Mutations in a nanobody designed against a Burkholderia surface-adhesin E family protein

The target was a surface-adhesin E family protein from an unclassified Burkholderia.

Target sequence: MKRLFAPVLVSMVLVGTAHSANWQELTRGDHVRLLVDLGSMKFDSAGFVRAWVKWEYDSPQTWTENIRYKTKVVQYNIDCRGGRFDNPAGYIYRSDGTVATSWDLPSPMKSIVPDSVADVVTTGLCAGSR

Starting nanobody, numbered sequentially along the chain: QVQLQESGGGLVQAGGSLRLSCAASGNISSILYMGWYRQAPGKEREFVAGILLVQFEFYADSVKGRFTISRDNAKNTVYLQMNSLKPEDTAVYYCAVKVKPTLRSGRAYQYWGQGTQVTVSS

The predicted pose of the binder on its target:
């Protein structure tokens, strides 16, 4: 209700026009789909890509023995020319939408393993790179 | 399976324009990326332009400002508008698509058209 504090200045807002995420499906499996946020996705001339990727499961999954989740949102930082990536941030969400765990800790970039999920994501997001 | 049909190549004088088309059919819901590549005699095939996720356009440095890629999603057709053509643009131009890999295999299949000749005379 935060934007009802005043007249409906739709929106100045807000700034900030709310940049809603623009999730588009990248791929899917039997019980999960992967989406990428086109609204925040960035490319640079050196062949780097930064994007948020979401896993949406049909039913809760186990992260650890005490954490159940249904949604995972992970940031990818991809060196398309070097064939390397890292996941500097991510969020694991419970079925009720609350955050079960998260991280925000850049790590050294690592090689893309063939046929891994990283291979799927980078194959898609690096399609325009040389 | 994705089938590609190219059209629009030909002979044009330097400074002229051509528009290439590539229509996709078959399993079109699986298409992630559509692009154009070219191969001149005695050279390796090189990237020209591409469009990812119907939104993100990419261009080789040699064609930026002269070529424009676009996509008609209703027709699953990608176009390459080529302006200010130079003799160095002479090549066979190939349409390609990359499909979504599956979560069980990271293999991403790529399908090619048969190519269309573009010849730019001086």
């Amino acid at each position: 209700m935060k934007r009802l504090f005043a007249p409906v200045l739709v929106s100045m807002v807000l700034v900030g026009t709310a940049h809603s995420a623009n999730w588009q499906e990248l791929t899917r499996g039997d019980h999960v789909r992967l989406l990428v946020d086109l609204g925040s996705m960035k490319f640079d001339s050196a062949g780097f890509v930064r994007a948020w990727v979401k896993w949406e499961y049909d039913s809760p999954q186990t992260w650890t023995e005490n954490i159940r989740y249904k949604t995972k949102v992970v940031q990818y930082n991809i060196d398309c020319r070097g064939g390397r990536f890292d996941n500097p941030a991510g969020y694991i969400y419970r079925s009720d939408g609350t955050v079960a765990t998260s991280w925000d800790l850049p790590s050294p970039m690592k090689s893309i393993v063939p046929d891994s999920v990283a291979d799927v994501v980078t194959t898609g997001l690096c399609a325009g790179s040389r | 399976q994705v089938q590609l049909q190219e059209s629009g190549g030909g002979l044009v004088q330097a400074g002229g324009s051509l528009r290439l088309s590539c229509a996709a059919s078959g399993n079109i819901s699986s298409i992630l990326y559509m692009g154009w590549y070219r191969q001149a005699p005695g050279k390796e095939r090189e990237f020209v332009a591409g469009i990812l996720l119907v939104q993100f356009e990419f261009y080789a440095d040699s064609v930026k400002g002269r070529f424009t890629i676009s996509r008609d999603n209703a027709k699953n057709t990608v176009y390459l508008q080529m302006n200010s053509l130079k003799p160095e643009d002479t090549a066979v131009y190939y349409c390609a698509v990359k499909v979504k890999p599956t979560l069980r295999s990271g293999r991403a299949y790529q399908y090619w058209g048969q190519g269309t000749q573009v010849t730019v005379s001086s």

All structures and binding outcomes came from computational predictions of the interface, and none was measured.

The first mutant, Y33G with K100T, was predicted to destabilize the complex severely. Y33 in CDR1 had rested against target A127 and G128, and K100 in CDR3 against target L26. No reliable binding mode was found. Both shorter residues probably offered less packing surface, but their effects could not be separated.

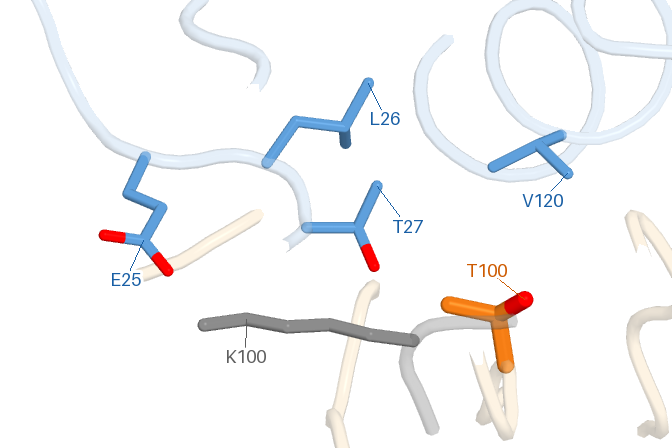
K100T near target E25, L26, T27 and V120, with the old side chain in gray, the new one in orange and target residues in blue. These views use one predicted model apiece and draw its polar contacts as dashes; a bond that most other predictions lack is treated as absent in the text.

G106A in CDR3 was predicted to stabilize the complex. Alanine kept the backbone hydrogen bond to target D115 and added packing against D119 and V120 on a target helix. The binder's K100 also gained a hydrogen bond to the backbone of target E25. The methyl group probably filled a small gap and may have stiffened the loop. This mutant became the best design so far.

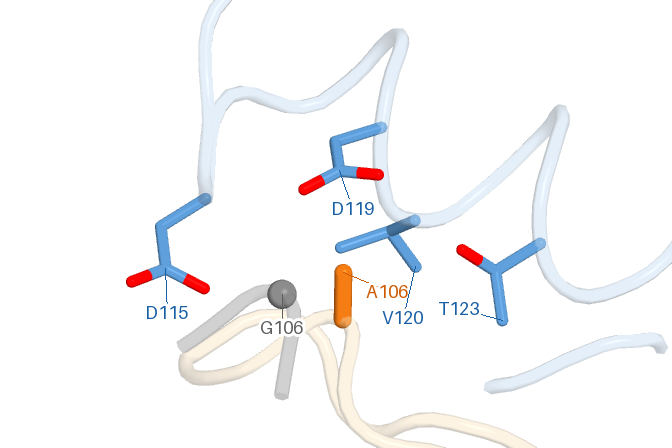
G106A near target D115, D119, V120 and T123.

F58N in CDR2 was predicted to destabilize the complex and was discarded. Phenylalanine had packed against target F43 and G128, whereas asparagine made only a hydrogen bond to the G128 backbone. The binder's L52 and L53 also lost contact with target F43 and M41, respectively. The new bond apparently did not repay the lost hydrophobic packing.

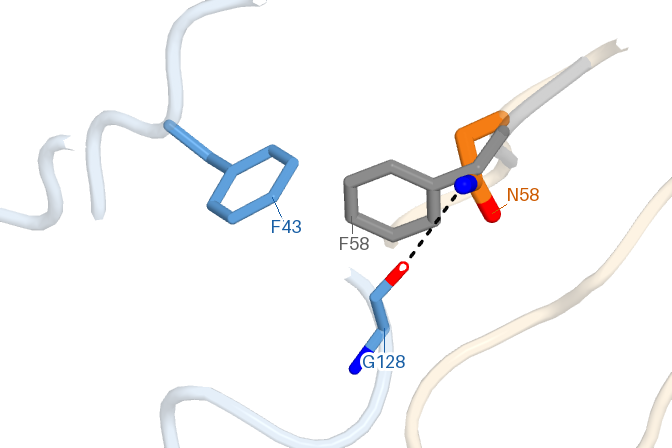
F58N near target F43 and G128.

Combining Q55V with L103Q gave a large predicted destabilization and no dependable model of the complex. Q55 in CDR2 had only grazed target N22 and L38, while L103 in CDR3 had lain against target T27, R28 and L34. Placing a polar amide on that strand surface was the likelier cause, although neither mutation was isolated.

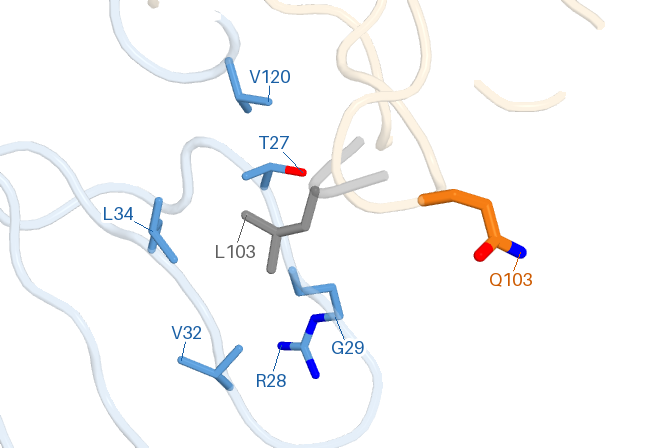
L103Q, overlaid on the earlier design's pose, near target T27, R28, V32 and L34.

L32M with F58Y was predicted to make the complex less stable. In CDR1, methionine kept the contact with target G124 but exchanged A127 for L26. Tyrosine retained the packing on target F43 and G128 and bonded to the backbone of target L125. However, the binder's L52 lost target F43, L53 lost target M41, and K100 lost its bond to target E25. These shifts may have outweighed the gains, and the pair was dropped.

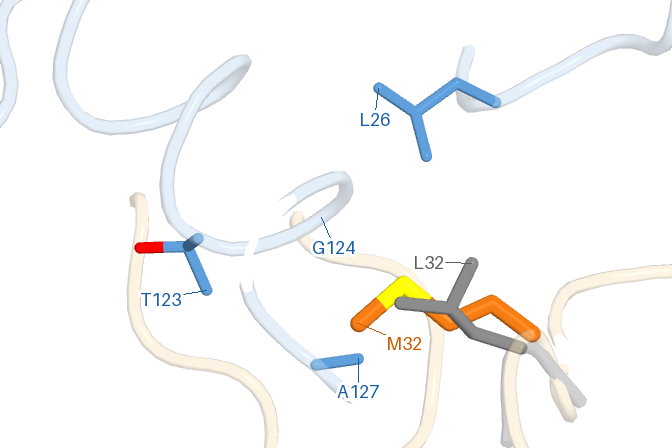
L32M near target L26, T123, G124 and A127.

E57T left the predicted stability essentially unchanged. Neither glutamate nor threonine at this CDR2 position touched the target consistently, so removing the charge probably mattered little. The G106A mutant remained the best design so far.

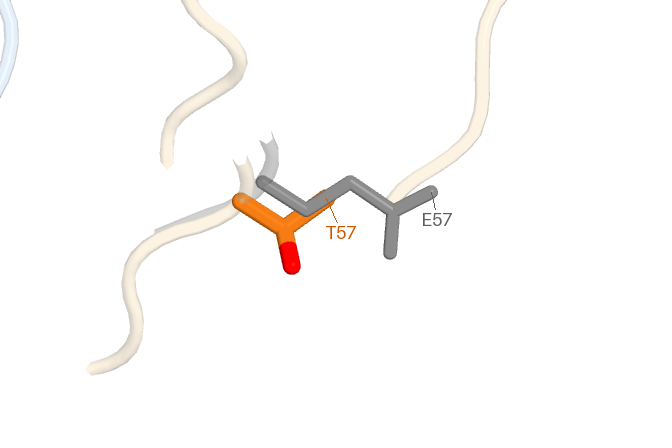
E57T, with no target residue close enough to be drawn.

Q55V with K98V was predicted to destabilize the complex strongly. V55 packed against target L38, where glutamine had made only light contact. K98 in CDR3 had packed on target A127 and hydrogen-bonded to its backbone, but valine, which is short and has no side-chain donor, hardly reached it. That loss was a plausible cause, although Q55V could have contributed.

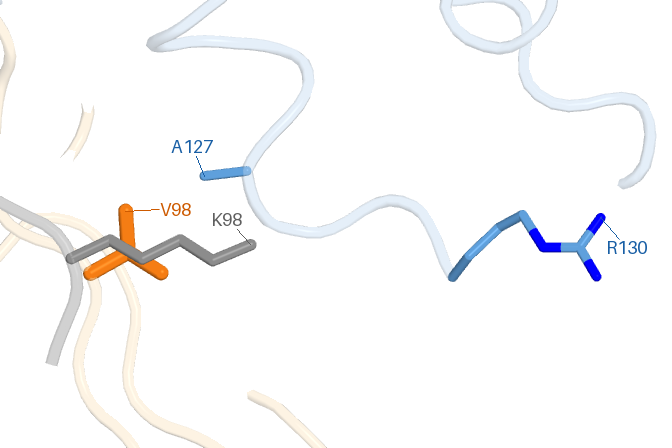
K98V near target A127 and R130.

For L53G with L103Q, the predicted destabilization was again large, and the nanobody could not be placed with confidence. L53 in CDR2 had contacted target Q24, L38 and M41, and glycine left no side chain to do so. Together with the polar replacement of L103, this probably weakened separate hydrophobic anchors at once.

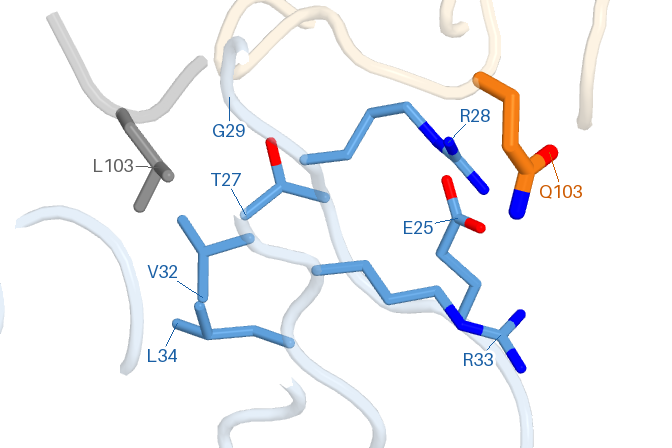
L103Q, overlaid on the earlier design's pose, near target T27, R28, G29 and L34.

Y33H was predicted to stabilize the complex. Tyrosine had packed on target A127 and G128; histidine kept the G128 contact and added a hydrogen bond to its backbone. The binder's framework also engaged further, with Y37 bonding to the backbone of target R130 and F47 packing on target S129, while L52 reached target A127. The smaller ring may have let the target's C-terminal loop settle closer. The best design so far now carried Y33H and G106A.

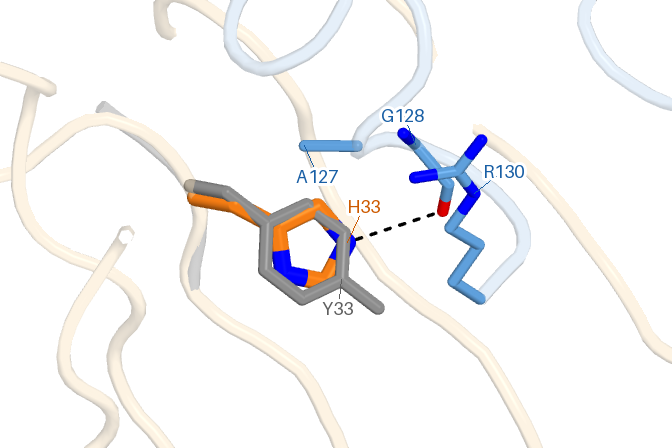
Y33H near target A127, G128 and R130.

A large predicted destabilization followed L52Y in CDR2. Leucine had contacted target F43, A127 and G128, but tyrosine retained only A127. The binder's H33 lost its hold on target G128 and bonded to the G124 backbone instead. The bulkier ring probably displaced its neighbours, and a new salt bridge from the binder's K100 to target E25 did not compensate.

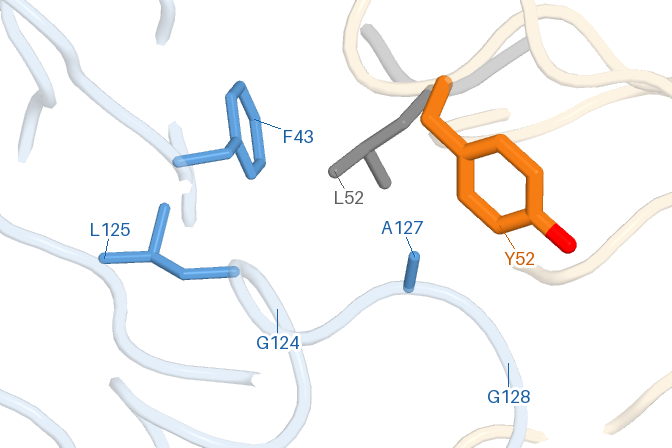
L52Y near target F43, G124, A127 and G128.

P101N with L103F was predicted to destabilize the complex greatly, leaving no trustworthy binding mode. P101 in CDR3 had packed on target V120 and G124 and made a backbone hydrogen bond to target T27. Asparagine may have loosened the loop, and phenylalanine may have fitted poorly where leucine met target T27, R28 and L34. Either could have been responsible.

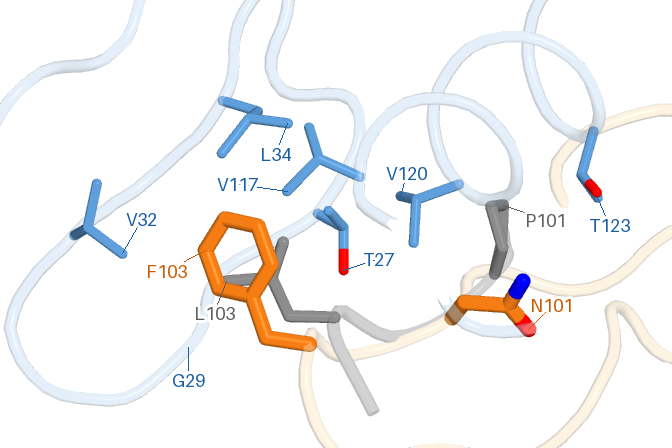
P101N and L103F near target T27, L34, V117 and V120.

F56V alone sharply destabilized the predicted complex. F56 in CDR2 had covered a hydrophobic patch formed by target L38, M41 and F43, and no credible pose was obtained with valine. The small, branched side chain presumably could not replace the broad ring.

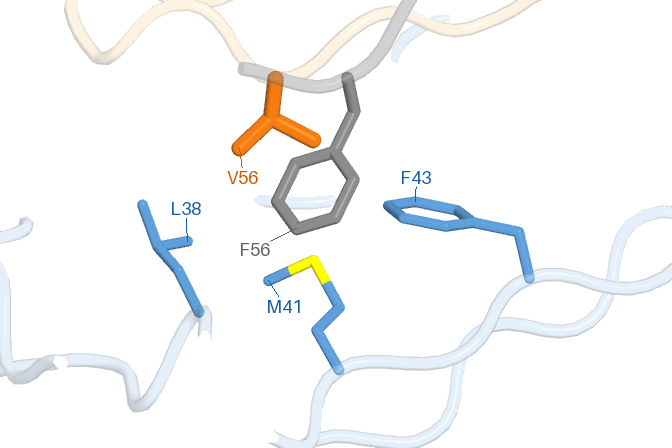
F56V near target L38, M41 and F43.

F58N, now in the design carrying H33, was again predicted to destabilize the complex. Asparagine bonded to the backbone of target G128 and this time still touched F43, but lost the packing on G128 and S129. The binder's H33 lost its bond to target G128, and L52 again left target F43. The phenyl ring therefore seemed to support neighbouring contacts as well as its own.

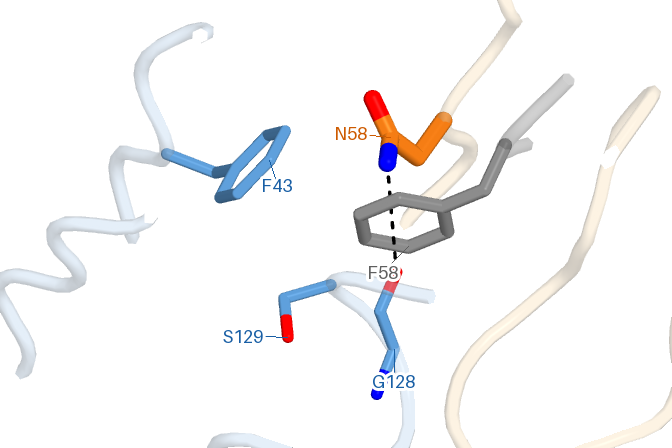
F58N near target F43, G128 and S129.

Q55L was predicted neither to stabilize nor to destabilize the complex appreciably. Both glutamine and leucine lay against target L38, suggesting that extra hydrophobicity brought little here. Q55 was retained.

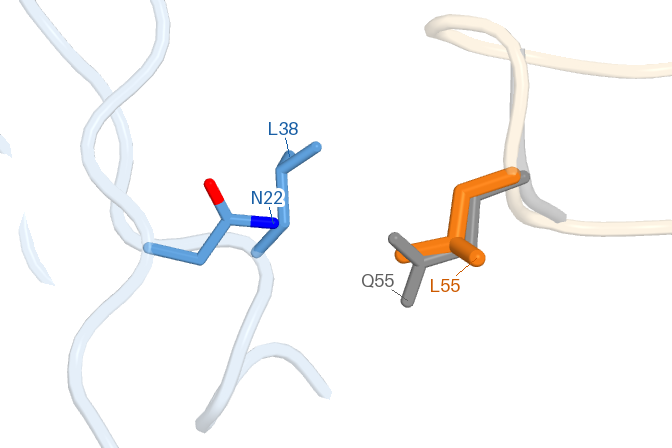
Q55L near target N22 and L38.

With F56M, the complex was predicted to lose much of its stability, and no reliable pose emerged. Methionine is hydrophobic and similar in size to phenylalanine, but it is flexible and lacks a flat face. Taken with F56V, this suggested that the patch of target L38, M41 and F43 favored a ring.

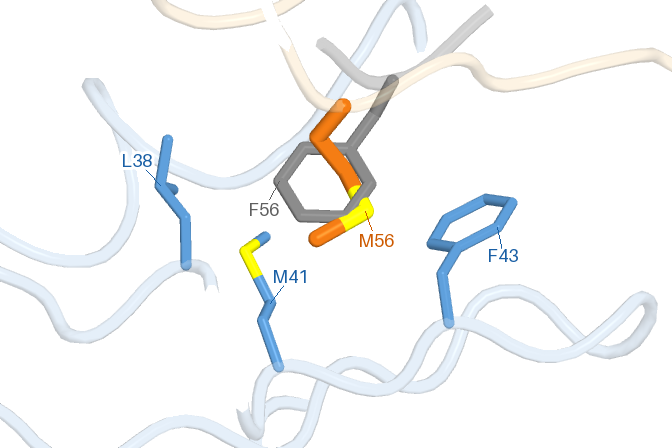
F56M near target L38, M41 and F43.

K100R with A108E, both in CDR3, was predicted to stabilize the complex, and the pair was kept. Arginine preserved the hydrogen bond to the backbone of target E25. A108 had only brushed target T123, whereas glutamate formed a salt bridge with target R130. Elsewhere in the binder, R104 gained a salt bridge with target D30 and L53 reached target V36, while L32 and L52 lost target A127. The binder's K98 now lay near the like charge of target R130, which E108 may have offset. Better charge pairing was a plausible explanation, but neither mutation was tested alone.

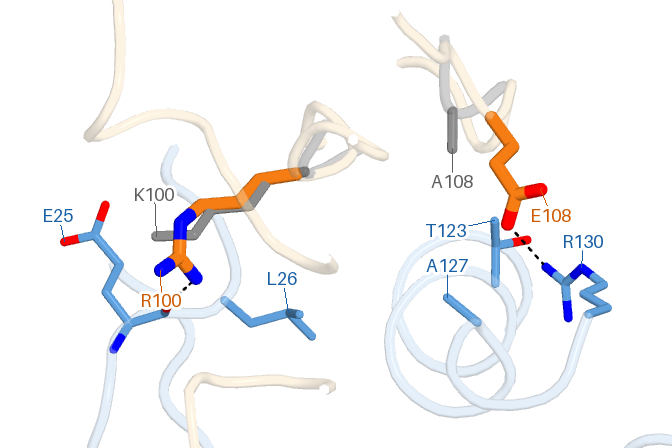
K100R and A108E near target E25, T123 and R130.

The best design overall carried Y33H, K100R, G106A and A108E. Its interface was modelled with confidence, and the complex was predicted to be far more stable than the starting one.

Final sequence: QVQLQESGGGLVQAGGSLRLSCAASGNISSILHMGWYRQAPGKEREFVAGILLVQFEFYADSVKGRFTISRDNAKNTVYLQMNSLKPEDTAVYYCAVKVRPTLRSAREYQYWGQGTQVTVSS

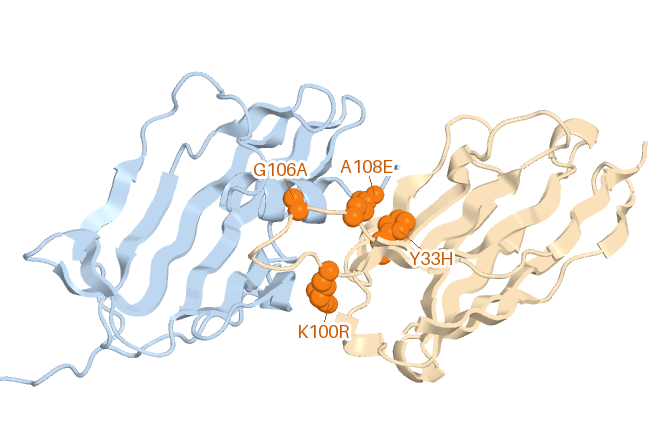
The whole final complex, with the target in pale blue, the binder in pale orange and side chains that differ from the start as orange spheres.

Overall, the predictions favored hydrophobic CDR2 side chains over target L38, M41 and F43, particularly phenylalanine at binder positions 56 and 58 and leucine at 52. Along the target's C-terminal loop, they favored histidine at binder position 33 for bonding to the backbone, and against target D119 and V120, a small alanine at 106. Support for keeping the binder's L53, K98, P101 and L103, and for adding R100 and an acidic E108 opposite target R130, came only from paired mutations. Binder positions 55 and 57 tolerated the single substitutions tried. The predictions argued against removing the rings at 56 and 58, enlarging 52, and trading hydrophobic packing for an isolated hydrogen bond.